# A Nanobody Against a DUF6292 Domain-Containing Protein

The target is a DUF6292 domain-containing protein from Pseudonocardiaceae.

Target sequence, numbered from its first residue: MPVRHPHTRDAVWGHLAEVTEALGVGLESCTVDHDSPISAYVALDERLPTHPERDVALLWDEIHGWAVAIETHSGEDLIVLRYLGGETATPRPAQVARFVTAVREDDHSVGQLTPPDFGVLPALNE

Starting nanobody, numbered sequentially in the same way: QVQLVETGGGLVQAGGSLRLSCATSGFIPNVYSKGWYRQAPGKERELVASIFNGGRKLYADSVKGRFTISRDNAKNTISLEMNSLKPDDTAVYYCNIKTLSGGYQSNWGQGTQVTVSS

Predicted complex (target, then binder):
């Protein structure tokens, strides 16, 4: 049964816990901003071979889903390299892990350049 | 330290227009999004419009088609063009820049009052 994704702190942290476990990183690598649209940041410890001088971030927000980005030092926007896409902003953790691996391997068969739009559903009890 | 200063608020008749501007200063690395929020008396702060990295814009349903967000990175400004204003748009409008620097950091302005009279 499809589950509507409430805009609650617990639901976002639950998904993050599953994804970080699948990635082999701890929740201490995550932050969440609860202002709408809810968003999350996961710091990754390995850089990409394609961008060896930049820190890598795994991003999530309820509109765009998961994405891999590189950080800058110069006051520029974050550079998003690829979005996971798919049917939901909260896919199975294994799908997110496979996406991160594909980006690290420069395998373009997973993910997409165009940002998706998953929309925001109201919280069930709000 | 980052400073955000909103201007352009005021009193306007319903159906009228205003343009808000936000001047930003200070070192602002790794911008995730820039946007406008508003808070009416007795209500929670709500998103009005955002520009994400890469230029994608997001609007609250209540303002789609009437408001346009824009940015000028050379001038360090974020603007909100507000047309066809309604009394329900009355609120304090806040500029926001969200950055990533070892974690999330939201930076807020002091706000500018917009009052739409019927």

The structures and binding outcomes described here are all computed estimates, and only experiment could confirm them.

1. The first variant carried I28R and Y32F, both in CDR1. In the parent, I28 lay lightly against the target's G75 and E76, while Y32 packed on S39 and L59 and hydrogen-bonded to D61. The binder bearing I28R and Y32F was predicted to underperform the parent by a wide margin, and the parent was retained. The model could not place the variant reliably, so its contacts cannot be read. F32 lacks the hydroxyl of Y32 and R28 introduces a charge, but the pair does not show which mattered.

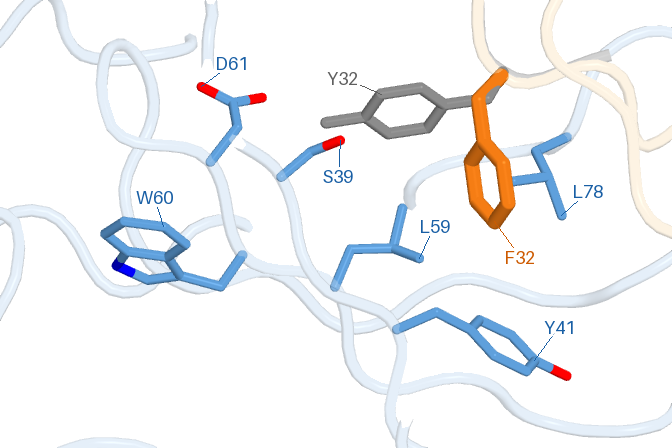
Y32F on the parent's pose, with the old side chain in gray, the new one in orange and target residues, including S39, L59 and D61, in blue. Only one of the repeated predictions is pictured each time, with dashes for its possible hydrogen bonds; the text follows the consensus of the predictions, so the two can differ.

2. Two CDR1 mutations came next, F27W and P29S. F27 had lain lightly against the target's H73, S74 and G75, and P29 against G75 and E76. All told, the F27W/P29S variant was predicted to bind the target more strongly, and it became the new parent. W27 made no lasting contact and S29 stayed lightly placed by G75 and E76. Nearby, V31 now packed on E76 and K34 formed a salt bridge with it, while N30 lost its packing on T72 and R56 its packing on P115. The new side chains themselves do not clearly explain the gain.

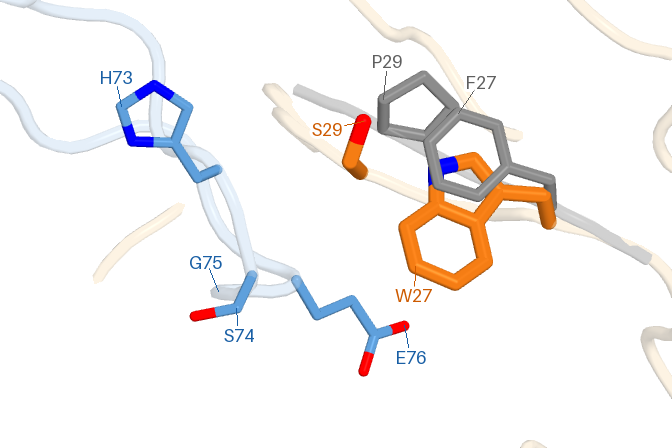
F27W and P29S beside target residues H73, S74, G75 and E76.

3. This variant combined N30R in CDR1 with L58R in CDR2. N30 packed on the target's E71 and L78, hydrogen-bonded to T72, and shared a backbone hydrogen bond with E76; L58 packed on I63. If N30R and L58R were tested together, they would be expected to come out far behind the parent, which stayed in place. The binder adopted a different pose, with R30 forming salt bridges to D33 and D35, and R58 to D45 and D55, though R58 also sat near the target's R47, a like charge. The new charge pairs probably did not repay the loss of the original interface.

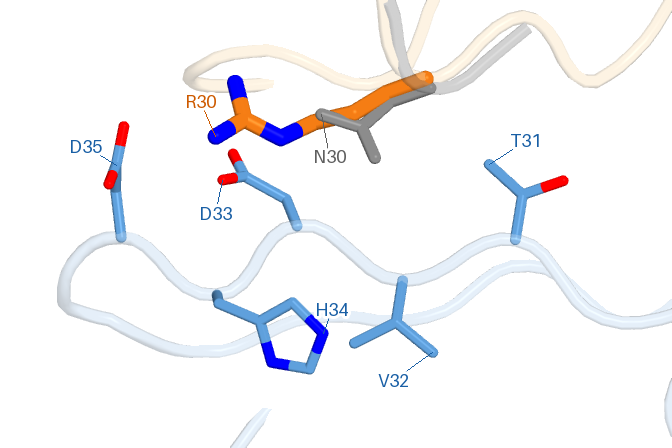
N30R in the variant's pose, near target residues D33 and D35, with the old binder overlaid.

4. Both mutations here were in CDR3: G103N and S106R. G103 lay close to the target's T31 and Y41, and S106 hydrogen-bonded to D33. The binder bearing G103N and S106R was predicted to perform far worse than the parent, which was kept. No dependable placement emerged. Arginine could in principle pair with D33, but both new side chains are larger than the old ones, and crowding is a plausible cause.

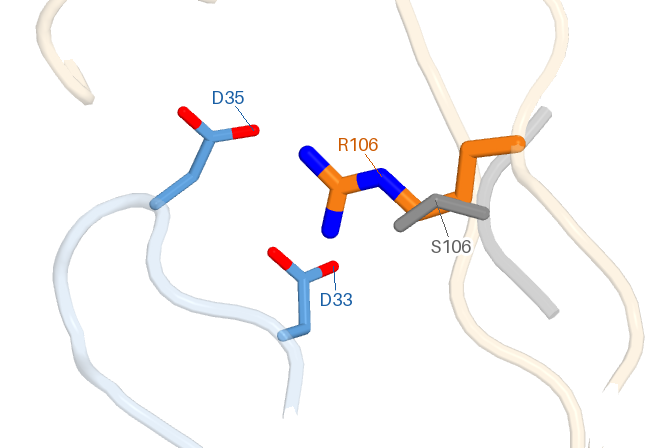
S106R on the parent's pose, with target residues D33 and D35.

5. Three mutations were combined: N30G and Y32L in CDR1, and F52M in CDR2. N30 had the contacts described above, Y32 packed on the target's L59 and D61 and hydrogen-bonded to D61, and F52 packed on P37 and H64. All told, the N30G/Y32L/F52M variant was predicted to bind the target about as strongly as the parent, which was not replaced. G30 kept the backbone bond to E76, L32 packed on L59 and L78, and M52 kept H64 but lost P37. N53 gained packing and a hydrogen bond at L78, and Y104 a hydrogen bond to D33, while K34 lost its salt bridge with E76 and L100 its packing on L59. Gains and losses seem to have balanced.

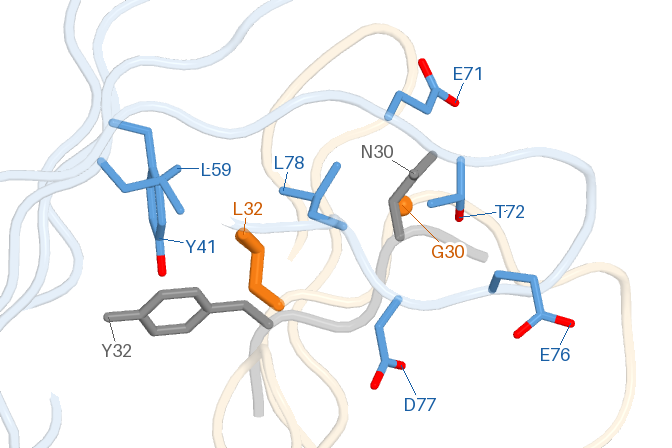
N30G and Y32L near target residues L59, E71, T72, E76 and L78.

6. This variant joined N30T in CDR1 to R56Y and Y59L in CDR2. N30 held its contacts with E71, T72, E76 and L78; R56 packed on the target's H64 and D117 and formed a salt bridge with D117; Y59 had no lasting contact. If N30T, R56Y and Y59L were tested together, they would be expected to fall far behind the parent, which was carried on unchanged. The pose was too uncertain to interpret. Tyrosine lacks arginine's positive charge, so loss of the D117 salt bridge may have contributed.

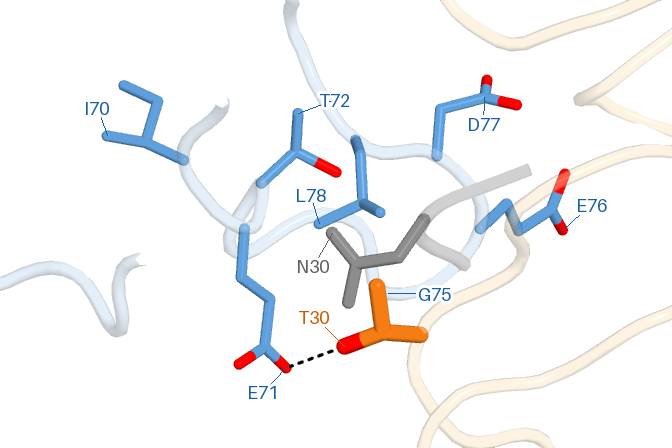
N30T near target residues E71, T72, E76 and L78.

7. The next pair was F52M in CDR2 and L100I in CDR3. F52 packed on the target's P37 and H64, and L100 on Y41, L59 and L78. The binder bearing F52M and L100I was predicted to outperform the parent, and it took over that role. M52 kept both of its predecessor's contacts, and I100 kept its own while adding E71. Y32 gained packing on L78 but lost it on D61, and L58 now packed on P37. Slightly broader nonpolar packing may account for the improvement, though the two mutations were not separated.

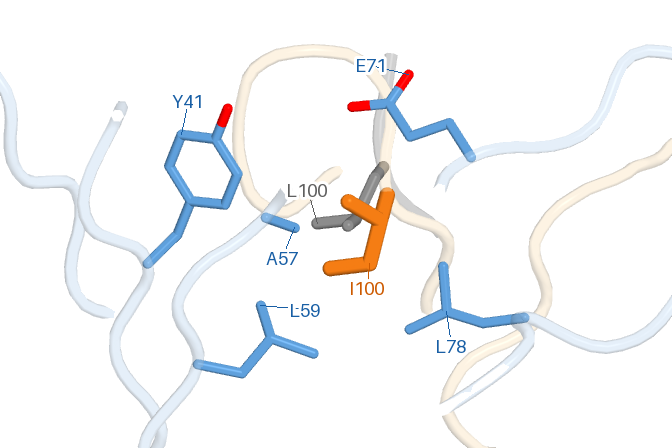
L100I among target residues Y41, L59, E71 and L78.

8. Here N30G and S33T in CDR1 were joined by I100L in CDR3. N30 packed on the target's E71 and L78, hydrogen-bonded to the backbone of T72, and shared backbone bonds with G75 and E76. S33 had no lasting contact, and I100 packed on Y41, L59, E71 and L78. All told, the N30G/S33T/I100L variant was predicted to bind the target much more weakly, and the parent stood. No trustworthy pose was available. G30 and L100 had appeared together in the fifth variant without such a loss, so the contacts leave this result unexplained.

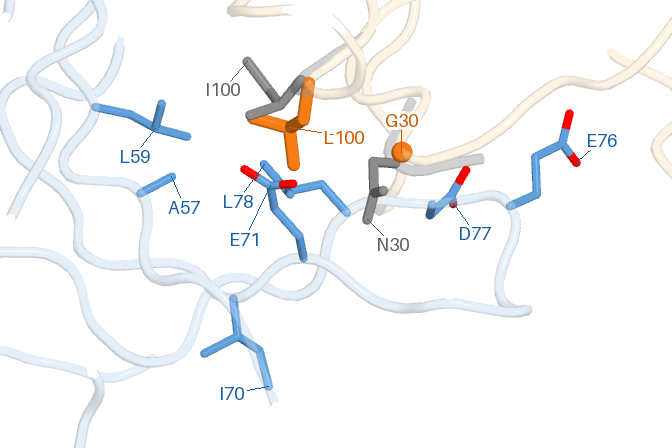
N30G and I100L on the parent's pose, near target residues L59, E71, E76 and L78.

9. Three earlier changes were reversed at once: S29P in CDR1, M52F in CDR2 and I100L in CDR3. S29 lay lightly against the target's T72, G75 and E76, M52 packed on P37 and H64, and I100 packed on Y41, L59, E71 and L78. If S29P, M52F and I100L were tested together, they would be expected to come out behind the parent, which was retained. P29 stayed near G75 only, F52 matched M52's contacts, and L100 lost E71. The reduced contact at positions 29 and 100 fits the result, but their shares cannot be divided.

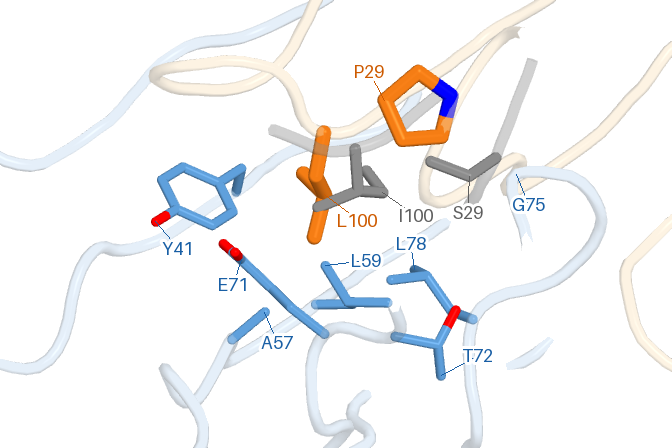
S29P and I100L near target residues Y41, L59, E71, G75 and L78.

10. Two neighbors in CDR1 changed together, N30F and V31L. N30 had the contacts given for the eighth variant; V31 packed on the target's E76 and shared backbone hydrogen bonds with E76 and L78. The binder bearing N30F and V31L was predicted to underperform the parent severely, so neither mutation was kept. Its placement was unreliable. Phenylalanine loses asparagine's polar side chain, but so does glycine, which had been tolerated at position 30; added bulk is therefore the likelier problem there.

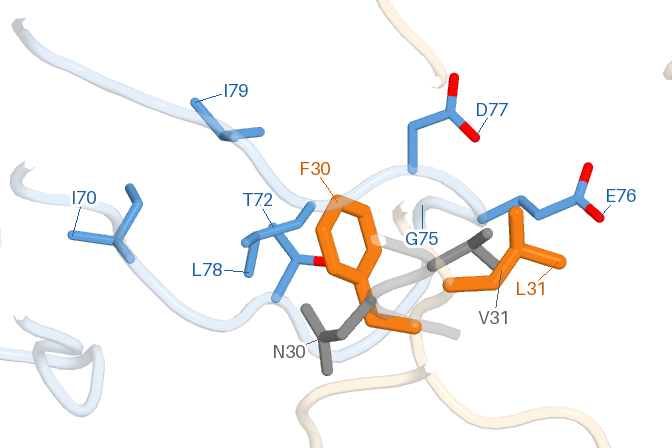
N30F and V31L on the parent's pose, near target residues T72, G75, E76 and L78.

11. Another CDR1 pair followed, W27F and Y32L. W27 lay lightly against the target's H73, while Y32 packed on L59 and L78 and hydrogen-bonded to D61. All told, the W27F/Y32L variant was predicted to bind the target far more weakly, and the parent remained. The model gave no settled pose. L32 had been tolerated in the fifth variant, and W27 made little contact to lose, so the contacts do not explain the size of the drop.

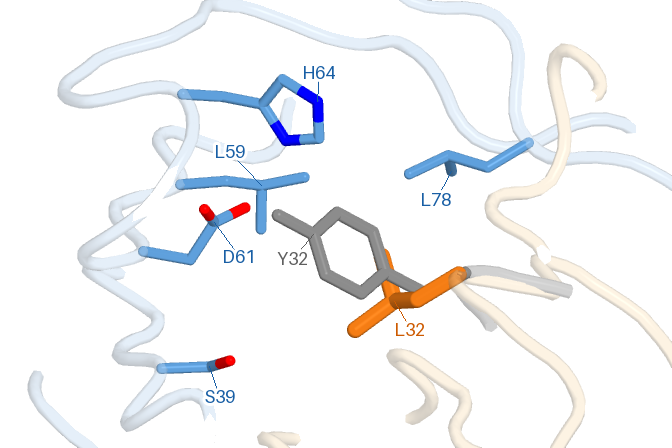
Y32L on the parent's pose, near target residues S39, L59, D61 and L78.

12. In CDR3, I100R was paired with G102Y. I100 packed on the target's Y41, L59, E71 and L78, and G102 lay close to Y41 and E71. If I100R and G102Y were tested together, they would be expected to come out far behind the parent, which was left as it was. No reliable contacts could be assigned. A charged arginine probably suits the largely nonpolar surroundings of I100 poorly, despite E71 nearby, but G102Y may also have contributed.

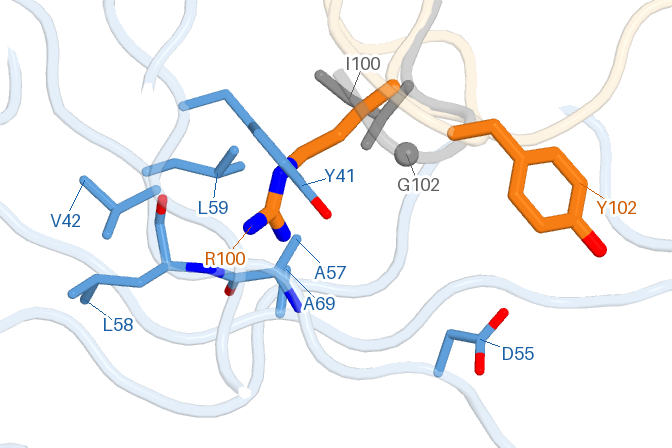
I100R and G102Y on the parent's pose, near target residues Y41, A57 and L59.

13. L58M in CDR2 was combined with G103P in CDR3. L58 packed on the target's P37, and G103 lay close to T31 and Y41. The binder bearing L58M and G103P was predicted to perform far below the parent, which was kept. Its pose could not be trusted. Methionine is nonpolar, like leucine, so polarity offers no explanation at position 58, and the pair does not reveal which mutation did the damage.

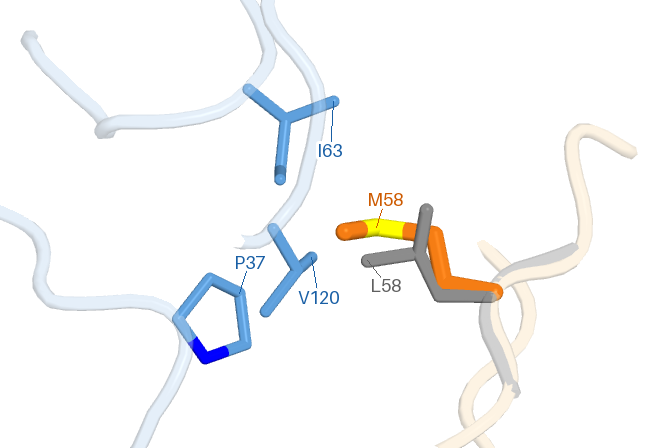
L58M on the parent's pose, near target residues P37 and I63.

14. Three CDR1 mutations were made together: N30G, Y32L and K34M. N30 held E71, T72, G75, E76 and L78 as before; Y32 packed on the target's L59 and L78 and hydrogen-bonded to D61; K34 formed a salt bridge with E76. All told, the N30G/Y32L/K34M variant was predicted to bind the target more strongly, and it became the new parent. G30 kept a backbone bond to E76, L32 lay lightly by L59 and L78, and M34 had no lasting contact. S29 gained hydrogen bonds to the backbone of T72 and H73, and V31 packed on D77, while K98 and Y104 lost some packing. The new S29 bonds may have offset the polar contacts given up.

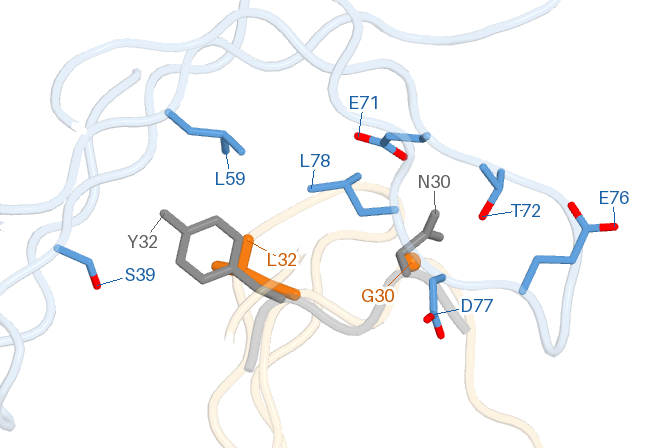
N30G and Y32L near target residues L59, E71, T72, E76 and L78.

15. V31Y in CDR1 was paired with S101N in CDR3. V31 packed on the target's D77 and shared a backbone hydrogen bond with L78; S101 lay close to E71. If V31Y and S101N were tested together, they would be expected to come out far behind the parent, which did not change. The pose shifted. Y31 lost lasting contact, N101 hydrogen-bonded to D77, and the hydrogen bonds from I28 and S29 disappeared. Tyrosine's greater size may have been hard to accommodate at position 31.

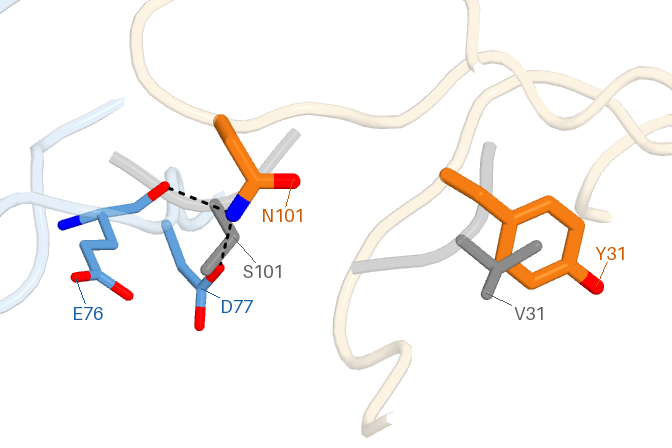
V31Y and S101N in the variant's pose, near target residues E76 and D77, with the old binder overlaid.

16. L58I in CDR2 was joined by S101G and G102M in CDR3. L58 packed on the target's P37, S101 lay close to E71, and G102 made a backbone hydrogen bond to E71. The binder bearing L58I, S101G and G102M was predicted to underperform the parent by a wide margin, and the parent was retained. No dependable pose was found. Isoleucine is similar in size and polarity to leucine, so the larger side chain at position 102 is a more plausible cause, though not an isolated one.

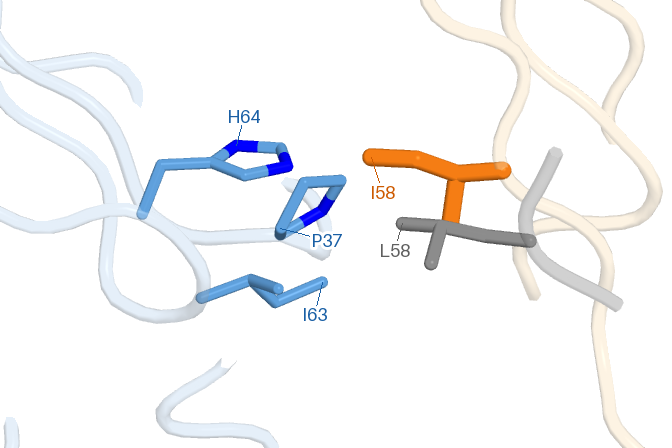
L58I near target residues P37, I63 and H64.

17. L32W in CDR1 was combined with R56Q in CDR2. L32 lay lightly by the target's L59 and L78; R56 packed on I63 and D117 and hydrogen-bonded to H64 and the backbone of P116. All told, the L32W/R56Q variant was predicted to bind the target much more weakly, and neither mutation was adopted. W32 packed on L59 and L78, but Q56 packed only on P115, and the pose shifted, with the hydrogen bonds from I28 and S29 lost. Glutamine is shorter than arginine and uncharged, which may explain the lost contacts at position 56.

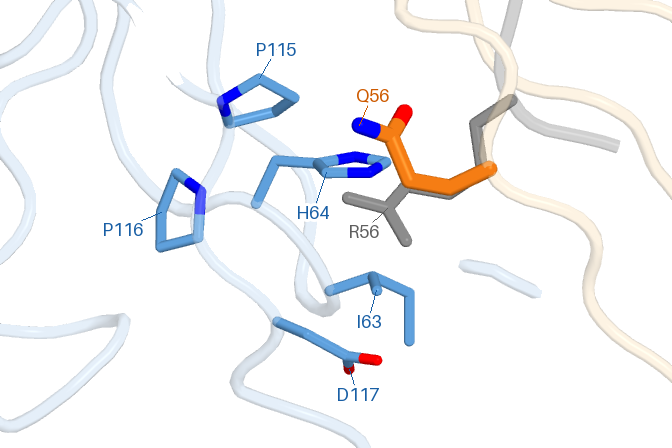
R56Q near target residues I63, H64, P115, P116 and D117.

18. S29N in CDR1 was paired with S101K in CDR3. S29 hydrogen-bonded to the backbone of the target's T72 and H73 and packed on S74; S101 lay close to E71. If S29N and S101K were tested together, they would be expected to come out about level with the parent, which was not replaced. N29 still packed on S74 but now hydrogen-bonded to the backbone of G75, and K101 did so to that of T72, while I28 lost its backbone bond with G75. The polar contacts were apparently exchanged rather than increased.

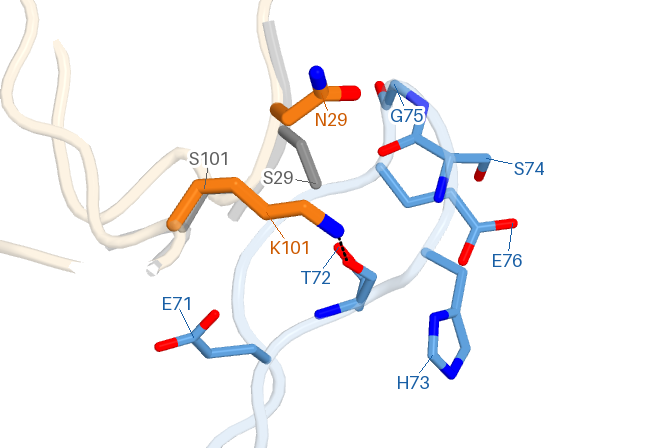
S29N and S101K near target residues E71, T72, H73, S74 and G75.

The best design overall was the fourteenth variant, predicted to bind far more strongly than the starting nanobody. It carries F27W, P29S, N30G, Y32L, K34M, F52M and L100I.

Final binder sequence: QVQLVETGGGLVQAGGSLRLSCATSGWISGVLSMGWYRQAPGKERELVASIMNGGRKLYADSVKGRFTISRDNAKNTISLEMNSLKPDDTAVYYCNIKTISGGYQSNWGQGTQVTVSS

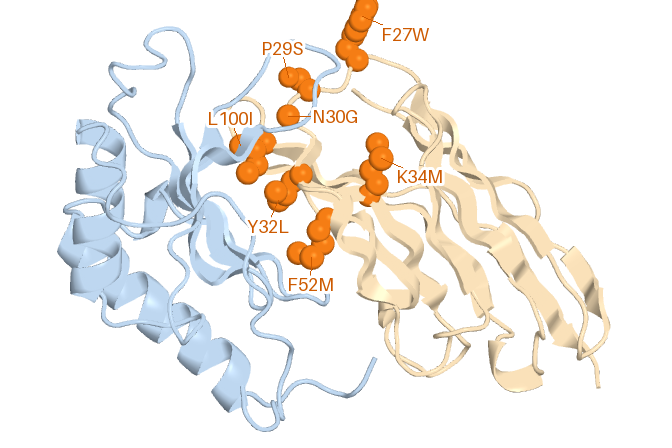
The whole final complex, with the target in pale blue, the binder in pale orange and the side chains that differ from the start as orange spheres.

What this target wants from a binder, as far as the predictions show, is a set of positive charges facing its acidic residues, with compact nonpolar contacts between them. In the final model, R45, K98 and R71 pair with the target's D35, D33 and D77. None of the three was varied, so their importance is inferred from contacts alone, as is that of the aromatic Y37, Y104 and W108 near D33 and D35. At position 56 the predictions favor arginine, since both variants that replaced it fell far behind, though always with other mutations present.

Position 100 favors a nonpolar side chain, with isoleucine in the best design and arginine a poor prospect. Position 52 accepts methionine or phenylalanine, and leucine remains the safest choice at 58. In CDR1, glycine at position 30 preserves the backbone bond to E76, whereas arginine, threonine and phenylalanine all appeared in variants that fell far behind. Valine is best kept at 31, leucine is acceptable at 32, and a small polar residue at 29 can bond to the target's backbone. The salt bridge from K34 to E76 seems dispensable.

The predictions also advise against adding bulk at G102 or G103, although no variant tested either position alone. New charges deserve the same caution: the third variant gained several salt bridges, yet it abandoned the original pose and was predicted to bind far more weakly.